# Reviewing a nanobody against PagP

The starting design is a nanobody (VHH) with no reliably predicted position on its target, the lipid A acyltransferase PagP of Laribacter hongkongensis. All structures and outcomes here come from computation, not measurement.

Target sequence: GDTVPAVPETPAAPAAPAVQETPASSAAPGFWQRSWDNVETTWRSDRYELYLPAITWHNRAFYDRDKIDEYNEHPWGLGLGRYRYDSDGNWHALYAMFFLDSHDKVEPFAGYAWQKIWRPADDVRLGAGFTVGVTARSDYSYIPFPAILPLVSVEYRRLALQATYIPGGHNNGNVLFGWLRWQL

Starting nanobody: QVQLQESGGGLVQAGGSLRLSCAASGYTFRIWIMGWYRQAPGKEREFVAAISRDGITGYADSVKGRFTISRDNAKNTVYLQMNSLKPEDTAVYYCAARTALWLYGEDYWGQGTQVTVSS

A model of the two together, with the target as the first chain:
């Protein structure tokens, strides 16, 4: 369990008799309710994983050559997340990560992620999905702003290589960012 | 796309005040952060102030307490109230906007407005 309540009783006896509230005044949960429930369930997970940034690649099609030469494409950083696999076998995570951006400035990122997971072999997983989060950059005085980014992963046992693409314009964005995940 | 138009620059005595405005037009629903940068002759462009759509602000240390940024989301306009101006505030002030990342995240820049503070 993810809680330590002062609950004295072992038998969760459903002794409640059938004083029924009838017919469910509740409608089936909508998209936003299900999304919030997924976030809350993931928050209560007792499974953790580490994130280690590995590579930043700037799409040469959108960058002047001299700008590429200025960038650091080998980021350093660290992240931690809580994760779970749902009843359909799909991956959910709540995470926080700090990494060096392409200008060697610290960039925080925190958010929620989801991936559909395919299992082509017993120890192998492939993932595709997205993350929704908040980030901040030094060139905007670290004012937080929202982001939705795609995710892909190739995973073996506790190890995953996961990546995103950050879209943008000329000499801005259009970056492939990859990291390793290790399930604890 | 997004176009940015600055106004409100000019000549002012040290200790005086100016209010800059920047109006955004085009696909403005995409803009999350708006702000101001400045560039004095022979110097690099530097950050001055920024404000998010939900009102979170940031300021350069050199202007804290003297400049106030505000935003009218209905008019897609950002304002920079500059008080207690000093000669070192003399620069071309540029309006900037950044879109959210769920679409192509792009920076847009205005043409700049000159602010000159005489001693």
């Amino acid at each position: 369990g993810d809680t330590v309540p002062a609950v004295p009783e072992t038998p969760a006896a459903p002794a409640a008799p059938a004083v029924q509230e009838t017919p469910a005044s509740s409608a089936a949960p909508g998209f936003w309710q299900r999304s919030w429930d997924n976030v809350e369930t993931t928050w209560r997970s007792d499974r953790y994983e580490l994130y280690l940034p590995a590579i930043t690649w700037h799409n040469r099609a959108f960058y002047d050559r001299d700008k590429i030469d200025e960038y650091n494409e080998h980021p350093w950083g660290l992240g931690l997340g809580r994760y779970r696999y749902d009843s359909d076998g799909n991956w959910h995570a709540l995470y926080a990560m700090f990494f060096l951006d392409s200008h060697d400035k610290v960039e925080p990122f925190a958010g929620y992620a989801w991936q559909k997971i395919w299992r082509p072999a017993d120890d192998v997983r492939l993932g595709a999905g997205f993350t929704v989060g908040v980030t901040a950059r030094s060139d905007y005085s670290y004012i937080p702003f929202p982001a939705i980014l795609p995710l892909v992963s190739v995973e073996y046992r506790r190890l995953a290589l996961q990546a995103t693409y950050i879209p943008g314009g000329h000499n801005n964005g259009n970056v492939l960012f990859g990291w390793l995940r290790w399930q604890l | 796309q997004v176009q940015l138009q600055e106004s409100g620059g000019g000549l002012v005595q040290a200790g005086g005040s100016l209010r800059l405005s920047c109006a955004a037009s085009g696909y403005t629903f995409r803009i999350w952060i708006m702000g101001w940068y400045r560039q004095a002759p022979g110097k690099e462009r530097e950050f001055v102030a920024a404000i998010s759509r939900d009102g979170i602000t940031g300021y350069a240390d050199s202007v804290k307490g003297r400049f106030t940024i505000s935003r009218d989301n209905a008019k897609n306009t950002v304002y920079l109230q500059m008080n207690s101006l000093k000669p070192e505030d003399t620069a071309v002030y540029y309006c900037a906007a950044r879109t959210a990342l769920w679409l192509y995240g792009e920076d847009y820049w205005g043409q700049g407005t000159q602010v000159t503070v005489s001693s």

Numbering runs sequentially along each chain, without an antibody scheme.

## Round 1: W to L at position 102

Changing W to L in CDR3 makes the modelled interaction slightly stronger, and this becomes the current lead. The binder now settles into place, with L102 grazing target F145, I166 and P167. A smaller hydrophobic side chain may fit this nonpolar patch more easily.

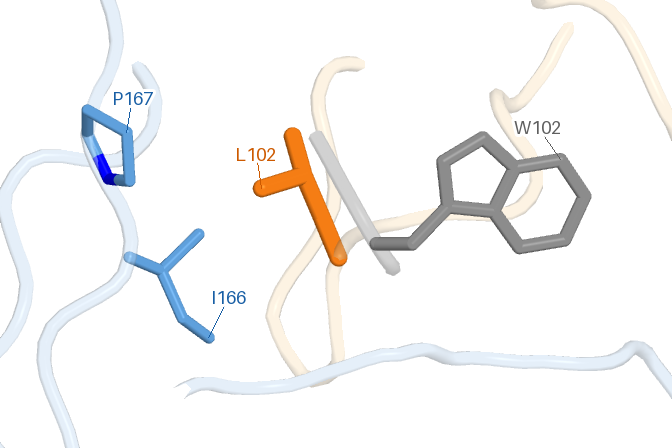
W to L at position 102, with the old side chain gray, the new one orange, and target I166 and P167 blue. Throughout, dashed lines are the polar contacts of just the one model drawn; the description keeps to bonds found in a majority of the models.

## Round 2: I to M at position 51

Changing I to M in CDR2 probably weakens the modelled interaction and is not kept. Binder I51 only brushes target I143, yet with methionine the placement becomes uncertain. The branched isoleucine may help support its own loop.

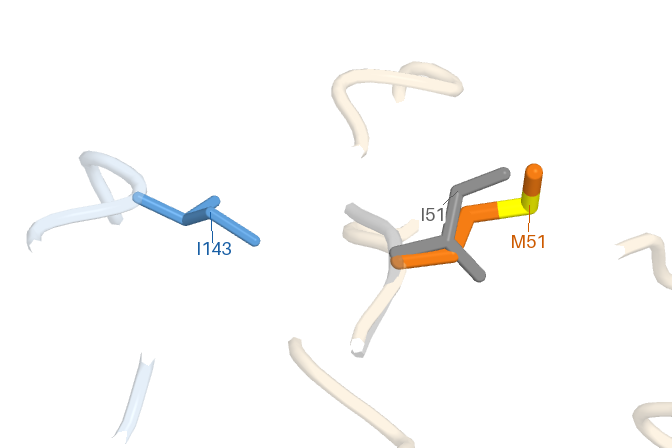
I to M at position 51, with target I143.

## Round 3: S to L at position 52, T to M at 99, L to M at 101

The calculation disfavors these CDR2 and CDR3 edits, so the current lead stands. Beforehand, binder L101 rests against target I148, while binder S52 and T99 skim target I143 and F145 respectively. Afterwards no dependable pose emerges, and the three effects cannot be separated.

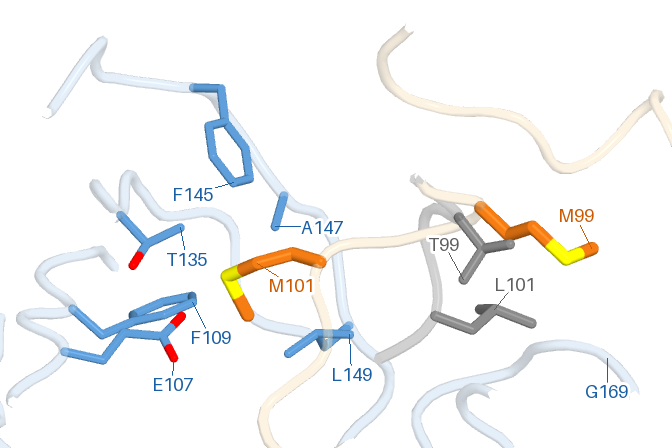
L to M at position 101 and T to M at 99, with target residues including F145, A147 and L149.

## Round 4: W to L at position 32, E to H at 106, D to Q at 107

Together these edits weaken the modelled interaction and are dropped. In the current lead, CDR1's W32 lies against target F145 and P146, while CDR3's E106 meets target N172 and its D107 hydrogen-bonds to target Y140. The variant has no settled placement; losing the broad tryptophan ring may contribute.

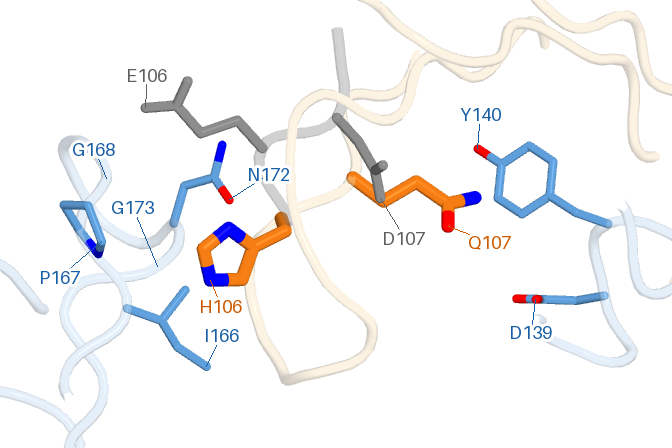
E to H at position 106 and D to Q at 107, with target residues including D139, Y140 and N172.

## Round 5: F to S at position 29, T to I at 57, Y to G at 104

Together these edits strengthen the modelled interaction, and all are carried forward. CDR1 position 29 makes no consistent contact either way, and CDR2 position 57 still grazes target I143. In CDR3, Y104 packs against target T56 and V175, whereas its replacement merely brushes target P167.

Binder L101 gains packing with target A147, and binder D107 with target Y140, while binder L103 leaves target F109. Glycine may let the loop reseat, though no edit is isolated.

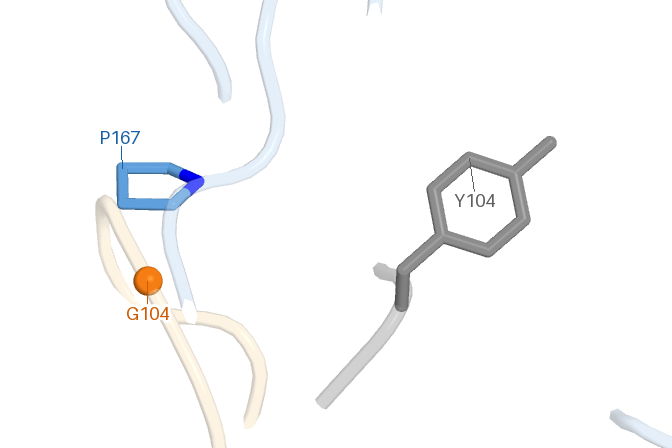
Y to G at position 104, with target P167.

## Round 6: I to W at position 56, A to W at 97, R to V at 98

The modelled interaction gets far weaker with this set, which is discarded. Previously, CDR2's I56 covers target I143 and P144, CDR3's R98 lies against target Y140 and F145, and its A97 skims Y140. The variant cannot be placed reliably, perhaps through crowding by the tryptophans or loss of arginine's long packing surface.

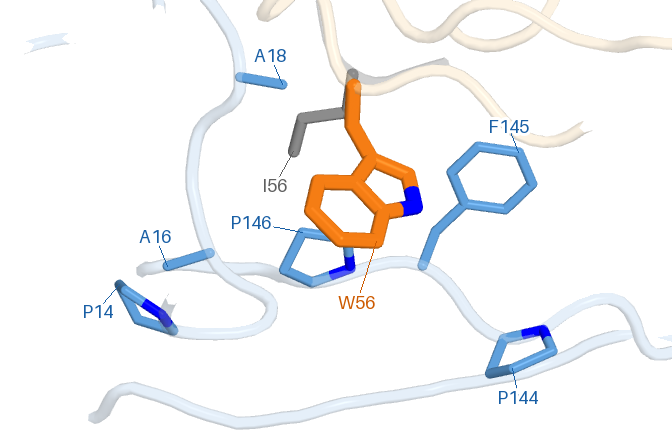
I to W at position 56, with target residues including P144, F145 and P146.

## Round 7: T to Q at position 99

Changing T to Q in CDR3 is favored by the calculation and joins the current lead. Both side chains make only glancing contact with target F145, so the contacts do not explain the gain.

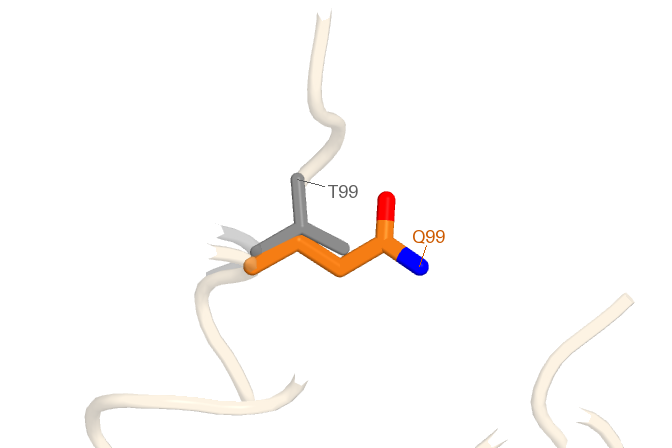
T to Q at position 99, with no target residue near enough to draw.

## Round 8: D to E at position 107

Changing D to E in CDR3 weakens the modelled interaction, so aspartate stays. Either acid packs against and hydrogen-bonds to target Y140, near the like-charged target D139. Binder L101, however, loses its packing with target F145, suggesting that the extra length nudges the loop.

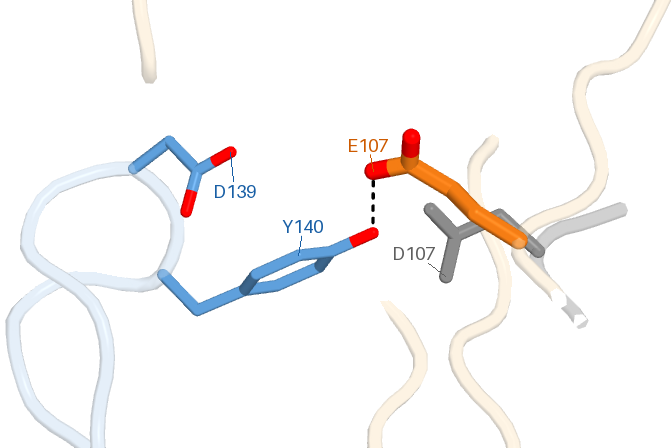
D to E at position 107, with target D139 and Y140.

## Round 9: I to L at position 51

The calculation disfavors I to L in CDR2, and isoleucine remains. Light contact with target I143 persists, but binder L101 no longer packs against target F145. Alongside the methionine result, this suggests isoleucine's shape supports the binding surface indirectly.

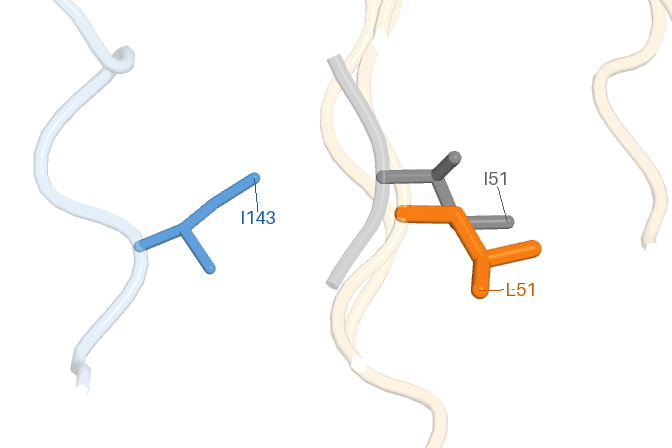
I to L at position 51, with target I143.

## Round 10: G to N at position 58

Changing G to N in CDR2 leaves the modelled interaction about the same and is not adopted. Glycine hardly reaches target S141 and I143; asparagine packs against both and hydrogen-bonds to the serine's side chain and backbone. Binder E106 also gains packing with target G168. The cost of shedding water from polar groups may offset these additions.

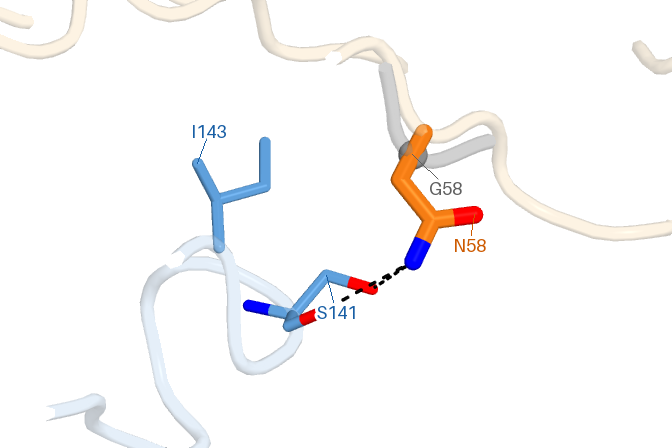
G to N at position 58, with target S141 and I143.

## Round 11: S to D at position 52, R to V at 98, G to Y at 104

This CDR2 and CDR3 combination is strongly disfavored by the calculation and set aside. The current lead rests R98 against target Y140 and F145, with its S52 and G104 just reaching target I143 and P167 respectively. The variant finds no convincing pose. Both sets containing valine at 98 fare badly, but neither isolates it.

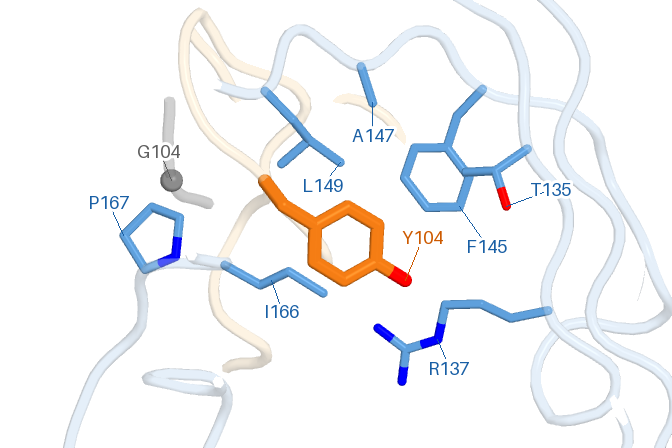
G to Y at position 104, with target residues including I166 and P167.

## Round 12: G to M at position 104

With G to M in CDR3, the modelled interaction gets far weaker, so glycine stays. Where glycine grazes target P167, methionine packs against target I166, V175 and F177. The pose shifts, bringing binder R30 to target E21, T22 and P23.

Binder W32 and L101 lose their hydrogen bonds to the backbone of target P144 and P146 respectively, and L101 loses its packing with target F145. The new hydrophobic contacts apparently cost more valuable ones.

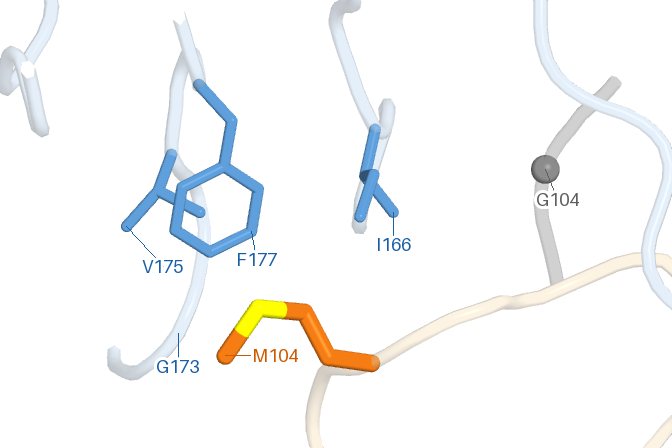
G to M at position 104, with target I166, G173, V175 and F177.

## Round 13: D to L at position 107

Changing D to L in CDR3 gives a weaker modelled interaction and is dropped. Leucine removes the like charge beside target D139 and still packs against target Y140, but cannot hydrogen-bond to it. Binder L101 also loses packing with target F145. These losses seem to outweigh any relief from repulsion.

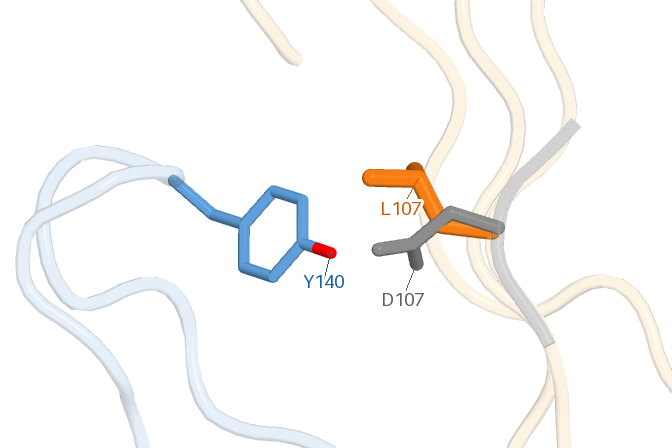
D to L at position 107, with target Y140.

## Round 14: S to W at position 52, Q to F at 99, L to V at 103

The calculation strongly disfavors these CDR2 and CDR3 edits, and none is kept. In a shifted pose, two formerly light contacts grow: binder W52 packs against target Y140, I143 and F145, and binder F99 against target G168 and G169.

Binder position 103 trades its backbone pairing with target I148 for contacts including target I166 and V175. Binder W32 loses its hold on target P144, F145 and P146. Displacement from this stretch plausibly explains the decline.

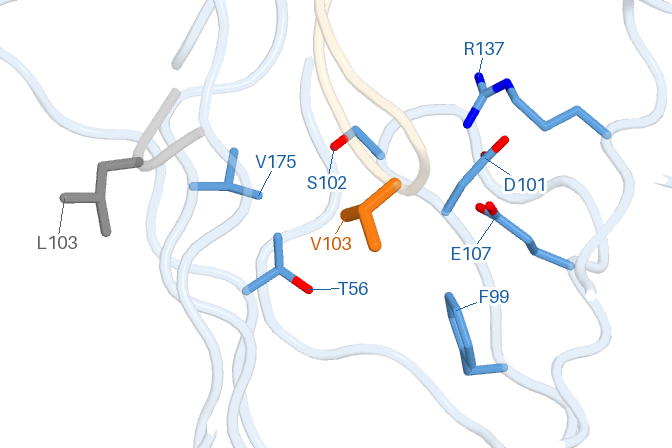
L to V at position 103, with target residues including T56, F99 and V175.

## Round 15: L to Y at position 103

The modelled interaction is essentially unchanged by L to Y in CDR3, and leucine stays. Leucine pairs with the backbone of target I148 and packs against it and target L149; tyrosine makes no lasting contact. Binder L101 and D107 also lose hydrogen bonds. A new salt bridge from binder R98 to target D2, and a backbone bond from binder G105 to target P167, may compensate.

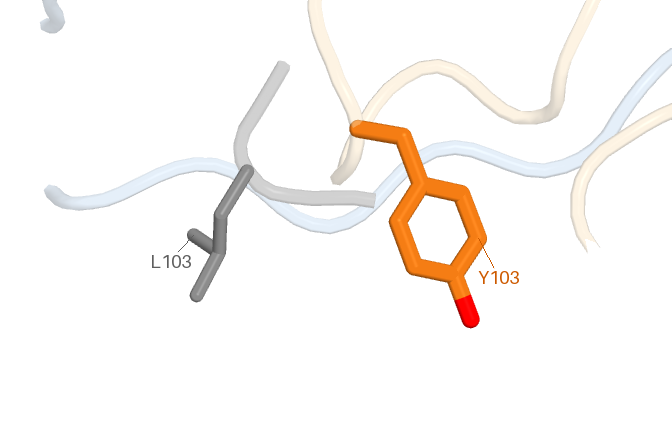
L to Y at position 103, with no target residue near enough to draw.

## Round 16: G to L at position 105

The calculation is roughly neutral on G to L in CDR3, so the current lead stands. A faint contact with target P167 becomes a backbone hydrogen bond, and leucine packs against target N172 and G173. Binder D107 releases target Y140 while binder A50, A96 and A97 engage it, apparently an even exchange.

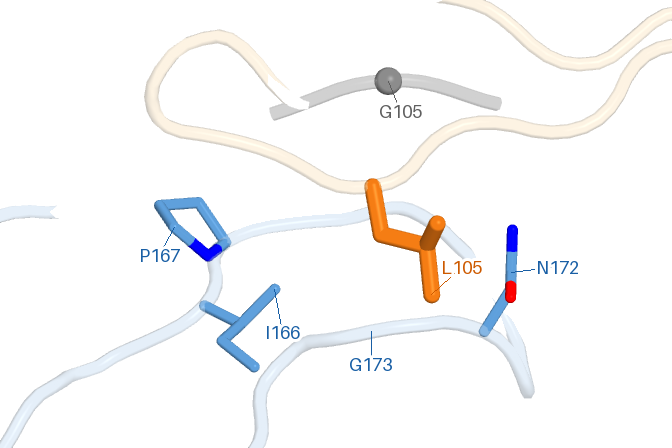
G to L at position 105, with target I166, P167, N172 and G173.

## The resulting design and what PagP wants

The best design is the one from round 7. It carries F to S at position 29, T to I at 57, T to Q at 99, W to L at 102 and Y to G at 104. Its modelled interaction is far stronger than the starting design's, although confidence in the interface is only moderate.

Final nanobody: QVQLQESGGGLVQAGGSLRLSCAASGYTSRIWIMGWYRQAPGKEREFVAAISRDGIIGYADSVKGRFTISRDNAKNTVYLQMNSLKPEDTAVYYCAARQALLLGGEDYWGQGTQVTVSS

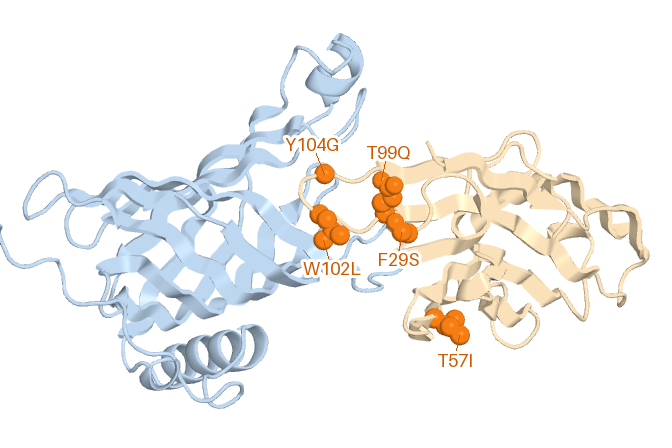
The final complex, with the target pale blue, the binder pale orange, and side chains that differ from the start as orange spheres.

The predictions favor a CDR3 that pairs its backbone with the target's hydrophobic strand. Binder L101 hydrogen-bonds to target P146 and I148, and binder L103 to I148, while the nonpolar run from binder A100 to L103 covers target F145 to L149. Tyrosine is tolerated at 103, with rearranged contacts.

Beside this, the favored binder lays aromatic W32 against target F145 and P146, aliphatic I33 and I56 around target I143, and long R98 against target Y140 and F145. Its framework Y37 and F47 meet target D139 and S141 respectively. At binder position 107, short, hydrogen-bonding aspartate is preferred to glutamate or leucine, despite the nearby target acid.

The predictions also favor isoleucine at binder position 51, glutamine over threonine at 99, leucine slightly over tryptophan at 102, and glycine at 104. They argue against bulk at 104, and against added contacts that pull binder W32 or L101 away from target P144 to P146.